User: A tryptophan flanked by serine and arginine stands out at this site on phosphoglycerate mutase, a glycolytic enzyme, here from Pseudomonadota. I have a 66-residue minibinder designed against it.

Target: MTAPPGLVVPLYMLRHGETTWNTERRMQGTKNSDLTERGRAQALAMGRALKVELAREPGPTIFLRSPLGRVSETSEIIGRELGLDSGQWRDDPRLAELSYGEWEGFSWREIEVTHPTALADWRADPHGYCPPGGETHLELRRRSAAVLAEVVASRTRTVVVGHGVSGAVVRGLNLGLDARAMFVLEKPQDAFFRLLAGHEERIEAVFD

Starting binder: MTEEEAEERFEDLLEVFEELMKLAAQNPGSSPEFEDLVERFMMKFVDGVITKEEVQEFKDFIKSQQ

In silico complex, binder last:
């Protein structure tokens, strides 16, 4: 028995641009904060780089996104660069960020002060523990795997706009990483990733 | 960046993460400098990027605690 079939055409995994809560070092999860001016510039740069990538081969493309506001804002900017209308994006709630539950809106320092025992539990088992009202990494991995499996089965080039943690899980599933290794994957907002056949290529989206 | 450089960087990040988790568990609330370092690096693992300079900063800090 060999490994299950993987991506035979590219999946482009993009993350939303910088938000105000990114600059404040706060966990967002299912809550939302607005893109910064830099975040909008990042979205524009990603759109331009993605346009170049998609032009490499003509063909149908599926456009998926998280329904969260920071992704909607990012994807609309990207879509304008690609000549898409808004209706071409498919919202998929399985692409939403990891829910941090009651920790959403707080920094790590604030959690350590207000919930030191819970933080210690999380540190002992970051993949099995979830904050009250939140989601485990295992739950995120399951819903991410379901989306990836559908994309693999479609055999169609796909663009996904999502988040840092959830995007890293999709990338890690393609790479065959375990949960610990997925966690340390970098989550840039000035680059995105072309996933194919168990490999990824980082594509820079820096604009001077 | 070459594939070898990318693999080395990934291994560096795994090492930093494991050591950060160990230190945070052993030294809660030890000093403002330590707490700031833990907060910065944890949030970057969760939701960001850690630079090569920051990896070196972390390693230098760890040596200063020994």
């Amino acid at each position: 028995m060999t490994a299950p079939p993987g991506l035979v055409v590219p999946l482009y995994m993009l993350r939303h641009g910088e938000t105000t809560w990114n600059t404040e070092r706060r966990m967002q999860g299912t809550k939302n904060s607005d893109l910064t001016e830099r975040g909008r510039a990042q979205a524009l740069a990603m759109g331009r780089a993605l346009k170049v990538e998609l032009a490499r081969e003509p063909g149908p493309t599926i456009f998926l996104r998280s329904p969260l506001g920071r992704v909607s804002e990012t994807s609309e900017i990207i879509g304008r660069e690609l000549g898409l209308d808004s209706g071409q994006w498919r919202d998929d709630p399985r692409l939403a960020e990891l829910s941090y539950g009651e920790w959403e809106g707080f920094s790590w320092r604030e959690i350590e002060v207000t919930h030191p025992t819970a933080l210690a539990d999380w540190r002992a088992d970051p993949h099995g523990y979830c904050p009250p009202g939140g989601e485990t990494h295992l739950e995120l991995r399951r819903r991410s795997a379901a989306v990836l499996a559908e994309v693999v089965a479609s055999r169609t080039r796909t663009v996904v706009v999502g988040h840092g943690v959830s995007g890293a899980v999709v990338r890690g599933l393609n790479l065959g990483l375990d949960a610990r290794a997925m966690f340390v994957l970098e989550k840039p907002q000035d680059a995105f990733f072309r996933l194919l056949a168990g490999h990824e290529e980082r594509i820079e989206a820096v604009f001077d | 960046m070459t594939e070898e450089e990318a693999e080395e960087r990934f291994e560096d990040l795994l090492e930093v993460f494991e050591e950060l988790m160990k230190l945070a568990a052993q030294n809660p609330g030890s000093s403002p400098e330590f707490e700031d370092l833990v907060e910065r690096f944890m949030m970057k693992f969760v939701d960001g990027v850690i630079t090569k300079e920051e990896v070196q900063e972390f390693k230098d800090f760890i040596k200063s605690q020994q």

Model: Every structure and binding effect discussed here is a computational prediction, not a measurement. Each round edits the parent, the best design so far. Edited residues are the binder's, and the partners they touch are the target's.

User: In helix 1, E3 has no steady contact and E18 forms a salt bridge with R180; in helix 2, D36 pairs with R25. Do E3N, E18D and D36E improve binding?

Model: Yes, an improvement is predicted, making this the parent. The pose shifts: N3 hydrogen-bonds to the backbone of G176 and D178, D18 pairs with R123, and E36 keeps R25. Removing a negative charge near D178 may help, but no edit is isolated.

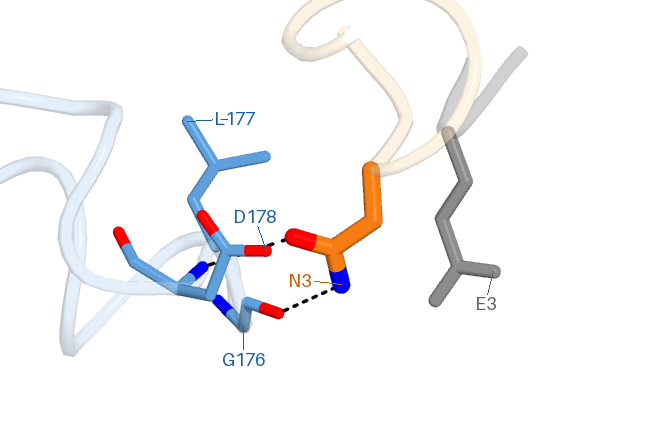
E3N near target G176, L177 and D178, with the old binder overlaid on the new pose, the old side chain gray, the new orange and the target's residues blue. These views use one predicted model apiece and draw its polar contacts as dashes; the description keeps to bonds found in a majority of the models.

User: F10, in helix 1, rests against P126, R180 and F183, and D18 pairs with R123. Do F10L and D18L make the binder stick better?

Model: No, predicted binding is far worse, with no reliable pose. Losing an aromatic ring and a salt bridge together may be too much.

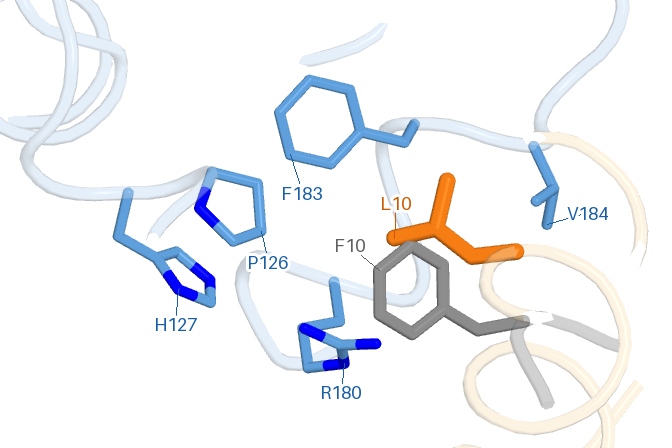
F10L near target P126, R180 and F183.

User: F17, in helix 1, lies against L119, W122 and R123. Would you expect F17Q to help engagement?

Model: No, it should hinder it. Q17 hydrogen-bonds to R123 but loses L119 and W122, and the bond apparently does not repay the lost packing.

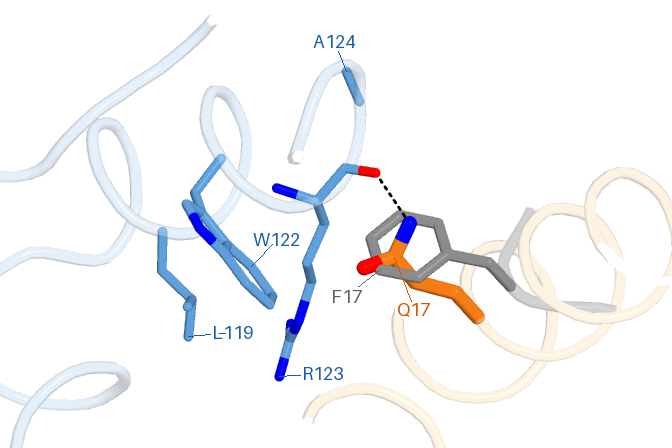
F17Q near target L119, W122 and R123.

User: In helix 1, L13 grazes F183 and V184, and L14 meets W122 and R123; helix 2's M42 covers W108 and L119. Are L13M, L14N and M42Q an improvement?

Model: No, a predicted regression. M13 reaches V184, N14 hydrogen-bonds to R123, and Q42 to W108 and E112. Polar amides may suit these greasy surfaces poorly, though the blame cannot be divided.

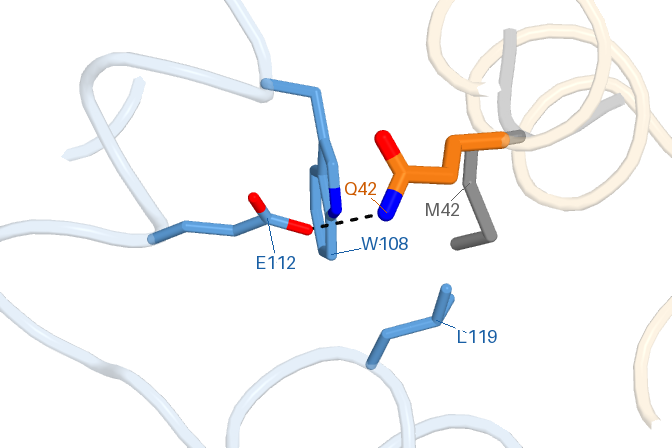
M42Q near target W108, E112 and L119.

User: F17 touches L119, W122 and R123, while helix 2's E35 brushes R109. Do F17Y and E35D tighten binding?

Model: No, modelled binding is worse. Y17 keeps L119 and R123 but loses W122, while D35 remains marginal. The added hydroxyl may displace the ring.

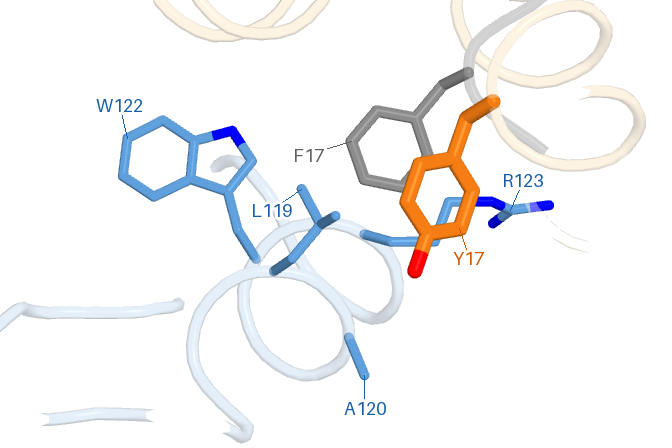
F17Y near target L119, W122 and R123.

User: E36 pairs with R25. Should reverting it with E36D help engagement?

Model: No, predicted engagement seems unaffected, so the parent keeps E36. D36 makes the same salt bridge, suggesting that either acid reaches.

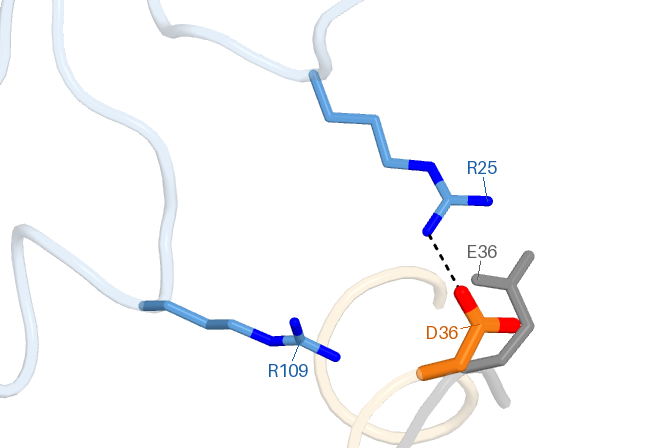
E36D near target R25 and R109.

User: M43, in helix 2, leans on R25. Does M43Y represent an improvement?

Model: Yes, a predicted improvement, and it is carried forward. Y43 keeps R25, adds M27 and hydrogen-bonds to N22. A broad ring with a polar tip probably suits this partly polar patch, even though binder E39 and D47 lose salt bridges.

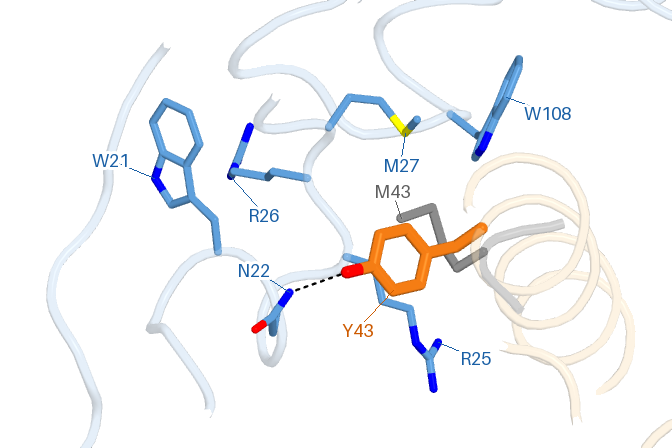
M43Y near target N22, R25 and M27.

User: D18 forms its salt bridge with R123. Does D18G make the binder stick better?

Model: No, computed binding is worse. G18 hardly reaches R123, so the charge pair is gone, and glycine may also loosen the helix.

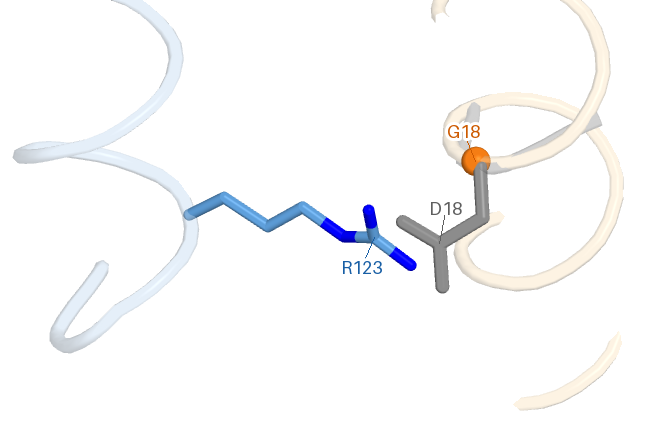
D18G near target R123.

User: In helix 2, E35 skims R109 and F45 rests on W122. Would you expect E35R and F45R to help?

Model: No, the prediction is about level, and the parent stays. R35 remains peripheral and R45 still lies on W122, where arginine's long, flat-ended side chain may stand in for the ring.

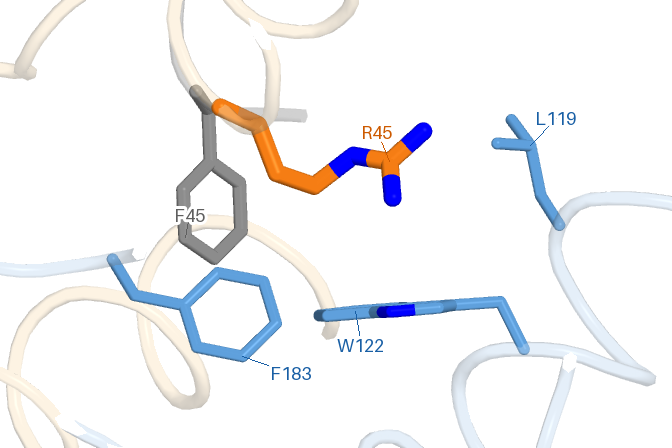
F45R near target L119, W122 and F183.

User: V46, in helix 2, nestles against M27, W108 and W122. Is V46M an improvement?

Model: No, modelled binding is neither better nor worse, so V46 stays. M46 keeps W122, trades M27 and W108 for W103, and makes a backbone hydrogen bond to Y100. The exchange looks even.

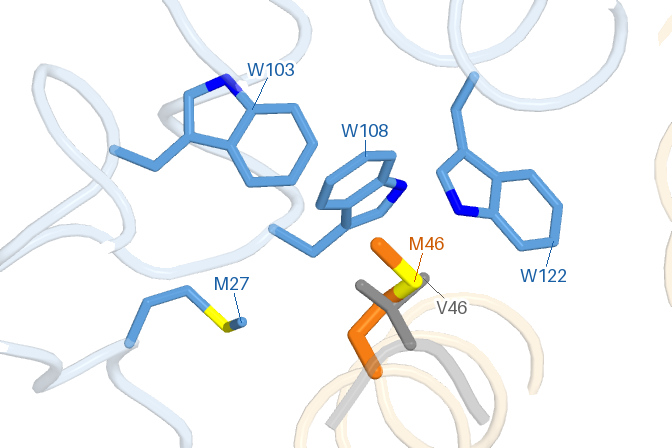
V46M near target M27, W103, W108 and W122.

User: Helix 1's A25 has no steady contact. Helix 2's D47 hydrogen-bonds to Y100 but sits near the like-charged E97. Do A25E and D47T strengthen binding?

Model: Yes, predicted binding improves, and both join the parent. T47 settles against M27, while binder E25 finds no steady partner. Relief of repulsion from E97 is plausible, though neither edit appears alone.

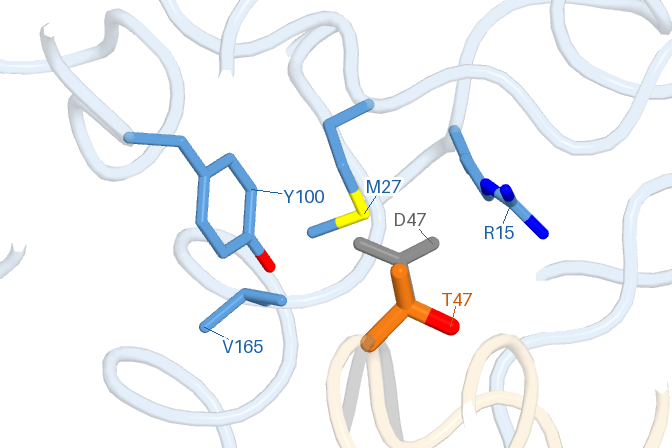
D47T near target R15, M27 and Y100.

User: F17 now contacts L119 and R123, and Y43 contacts R25 and M27. Should F17K and Y43K help engagement?

Model: No, they should hinder it severely, and no dependable pose emerges. Both replace a ring with a positive charge beside a target arginine, so repulsion may compound lost packing.

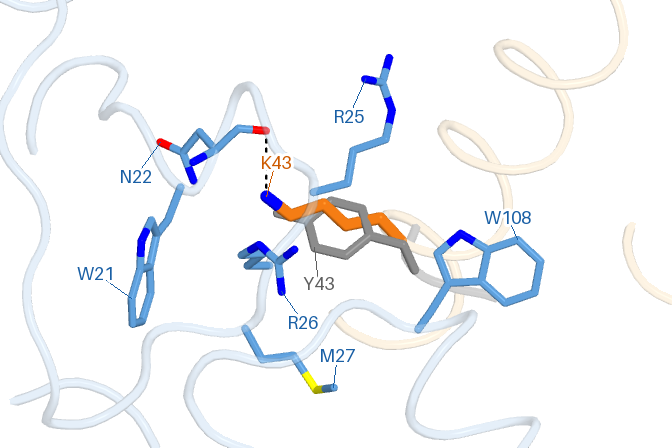
Y43K near target N22, R25 and M27.

User: Helix 1's E11 grazes R180, and helix 2's E39 lies against R109. Do E11I and E39S improve on the parent?

Model: No, predicted binding is about equal, and neither is kept. I11 has no steady contact and S39 only brushes W108 and R109, suggesting that neither glutamate is essential.

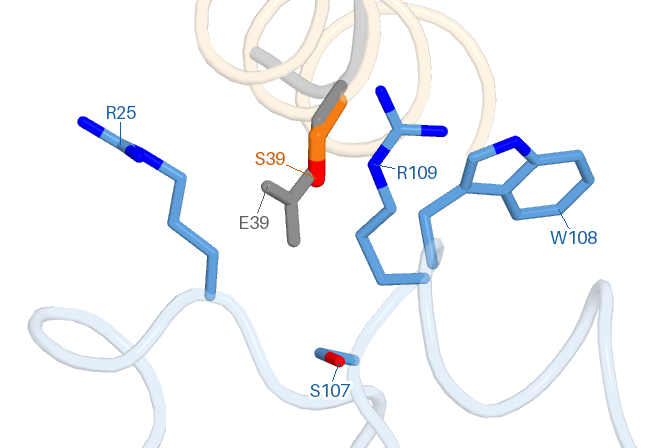
E39S near target S107, W108 and R109.

User: F10 sits against P126, R180, F183 and V184. Does F10W make the binder stick better?

Model: No, computed binding stays roughly where it is, so F10 remains. W10 gains H127 and gives up V184, so either ring seems to fit.

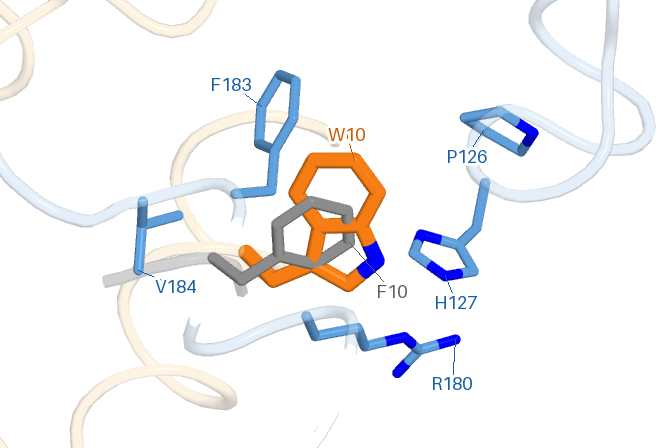
F10W near target P126, H127, F183 and V184.

User: In helix 1, A6 touches A181, while F17 meets L119 and R123. Would you expect A6L and F17N to help?

Model: Yes, they should, and this becomes the parent. L6 spreads across L177, A181, V184 and L185, and N17 hydrogen-bonds to R123. Filling that hydrophobic patch is the likelier reason, since F17Q makes a similar bond yet fares worse, but the two edits are not separated.

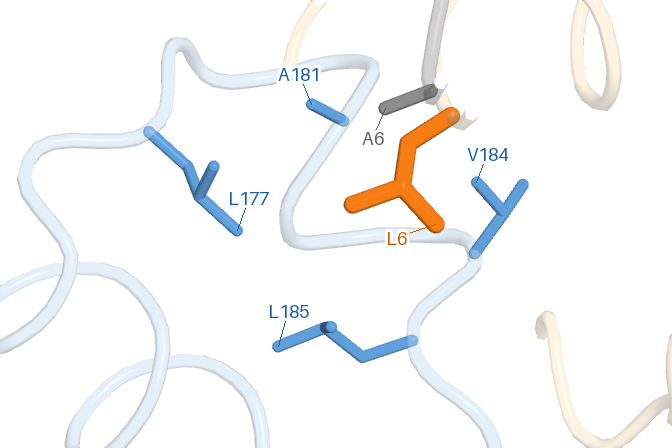
A6L near target L177, A181, V184 and L185.

User: M21, in helix 1, only just reaches L119. Is M21L an improvement?

Model: No, the prediction is essentially unchanged, and M21 stays. L21 has no steady contact, so little seems to be at stake here.

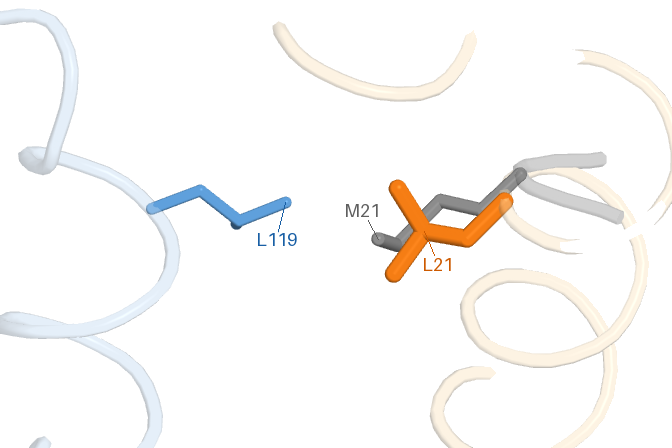
M21L near target L119.

User: E39 now hydrogen-bonds to S107 and pairs with R109. Does E39W tighten binding?

Model: No, predicted binding is far worse, without a trustworthy pose. Since serine is tolerated here alongside E11I, crowding by the large ring is a likelier cause than the lost charge.

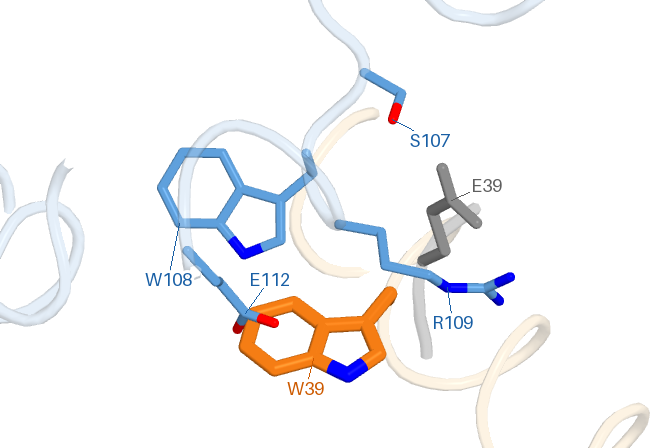
E39W overlaid on the parent's pose, near target S107, W108 and R109.

User: Which design is best overall, and what does this target want?

Model: The parent formed by A6L and F17N, which also carries E3N, E18D, A25E, D36E, M43Y and D47T. Its interface is confidently modelled, and it is predicted to bind far better than the start.

Best binder: MTNEELEERFEDLLEVNDELMKLAEQNPGSSPEFEELVERFMYKFVTGVITKEEVQEFKDFIKSQQ

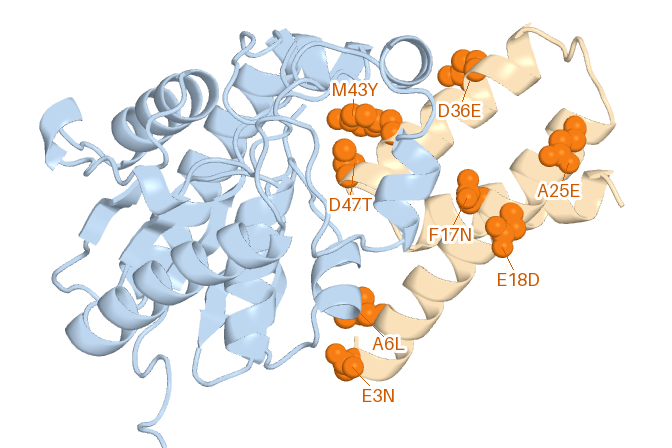
The final complex, with the target pale blue, the binder pale orange and side chains that differ from the start as orange spheres.

The predictions favor hydrophobic packing edged with polar partners. On binder helix 1, that means leucine at 6 against target L177, A181, V184 and L185, an aromatic at 10 against R180 and F183, and an acid at 18 for R123. Asparagine at 3 suits target D178, though its own contribution is unresolved.

On binder helix 2, they favor nonpolar residues at 42 and 46 around target W108, L119 and W122, tyrosine at 43 over R25 and M27, either acid at 36 for R25, and probably a neutral residue at 47.

They disfavor bulk at binder position 39, glycine at 18 and the pair of lysines at 17 and 43 beside target arginines. Position 17 needs care: phenylalanine beats glutamine, and asparagine comes out ahead only in company with L6, so a new hydrogen bond alone is a poor reason to give up packing.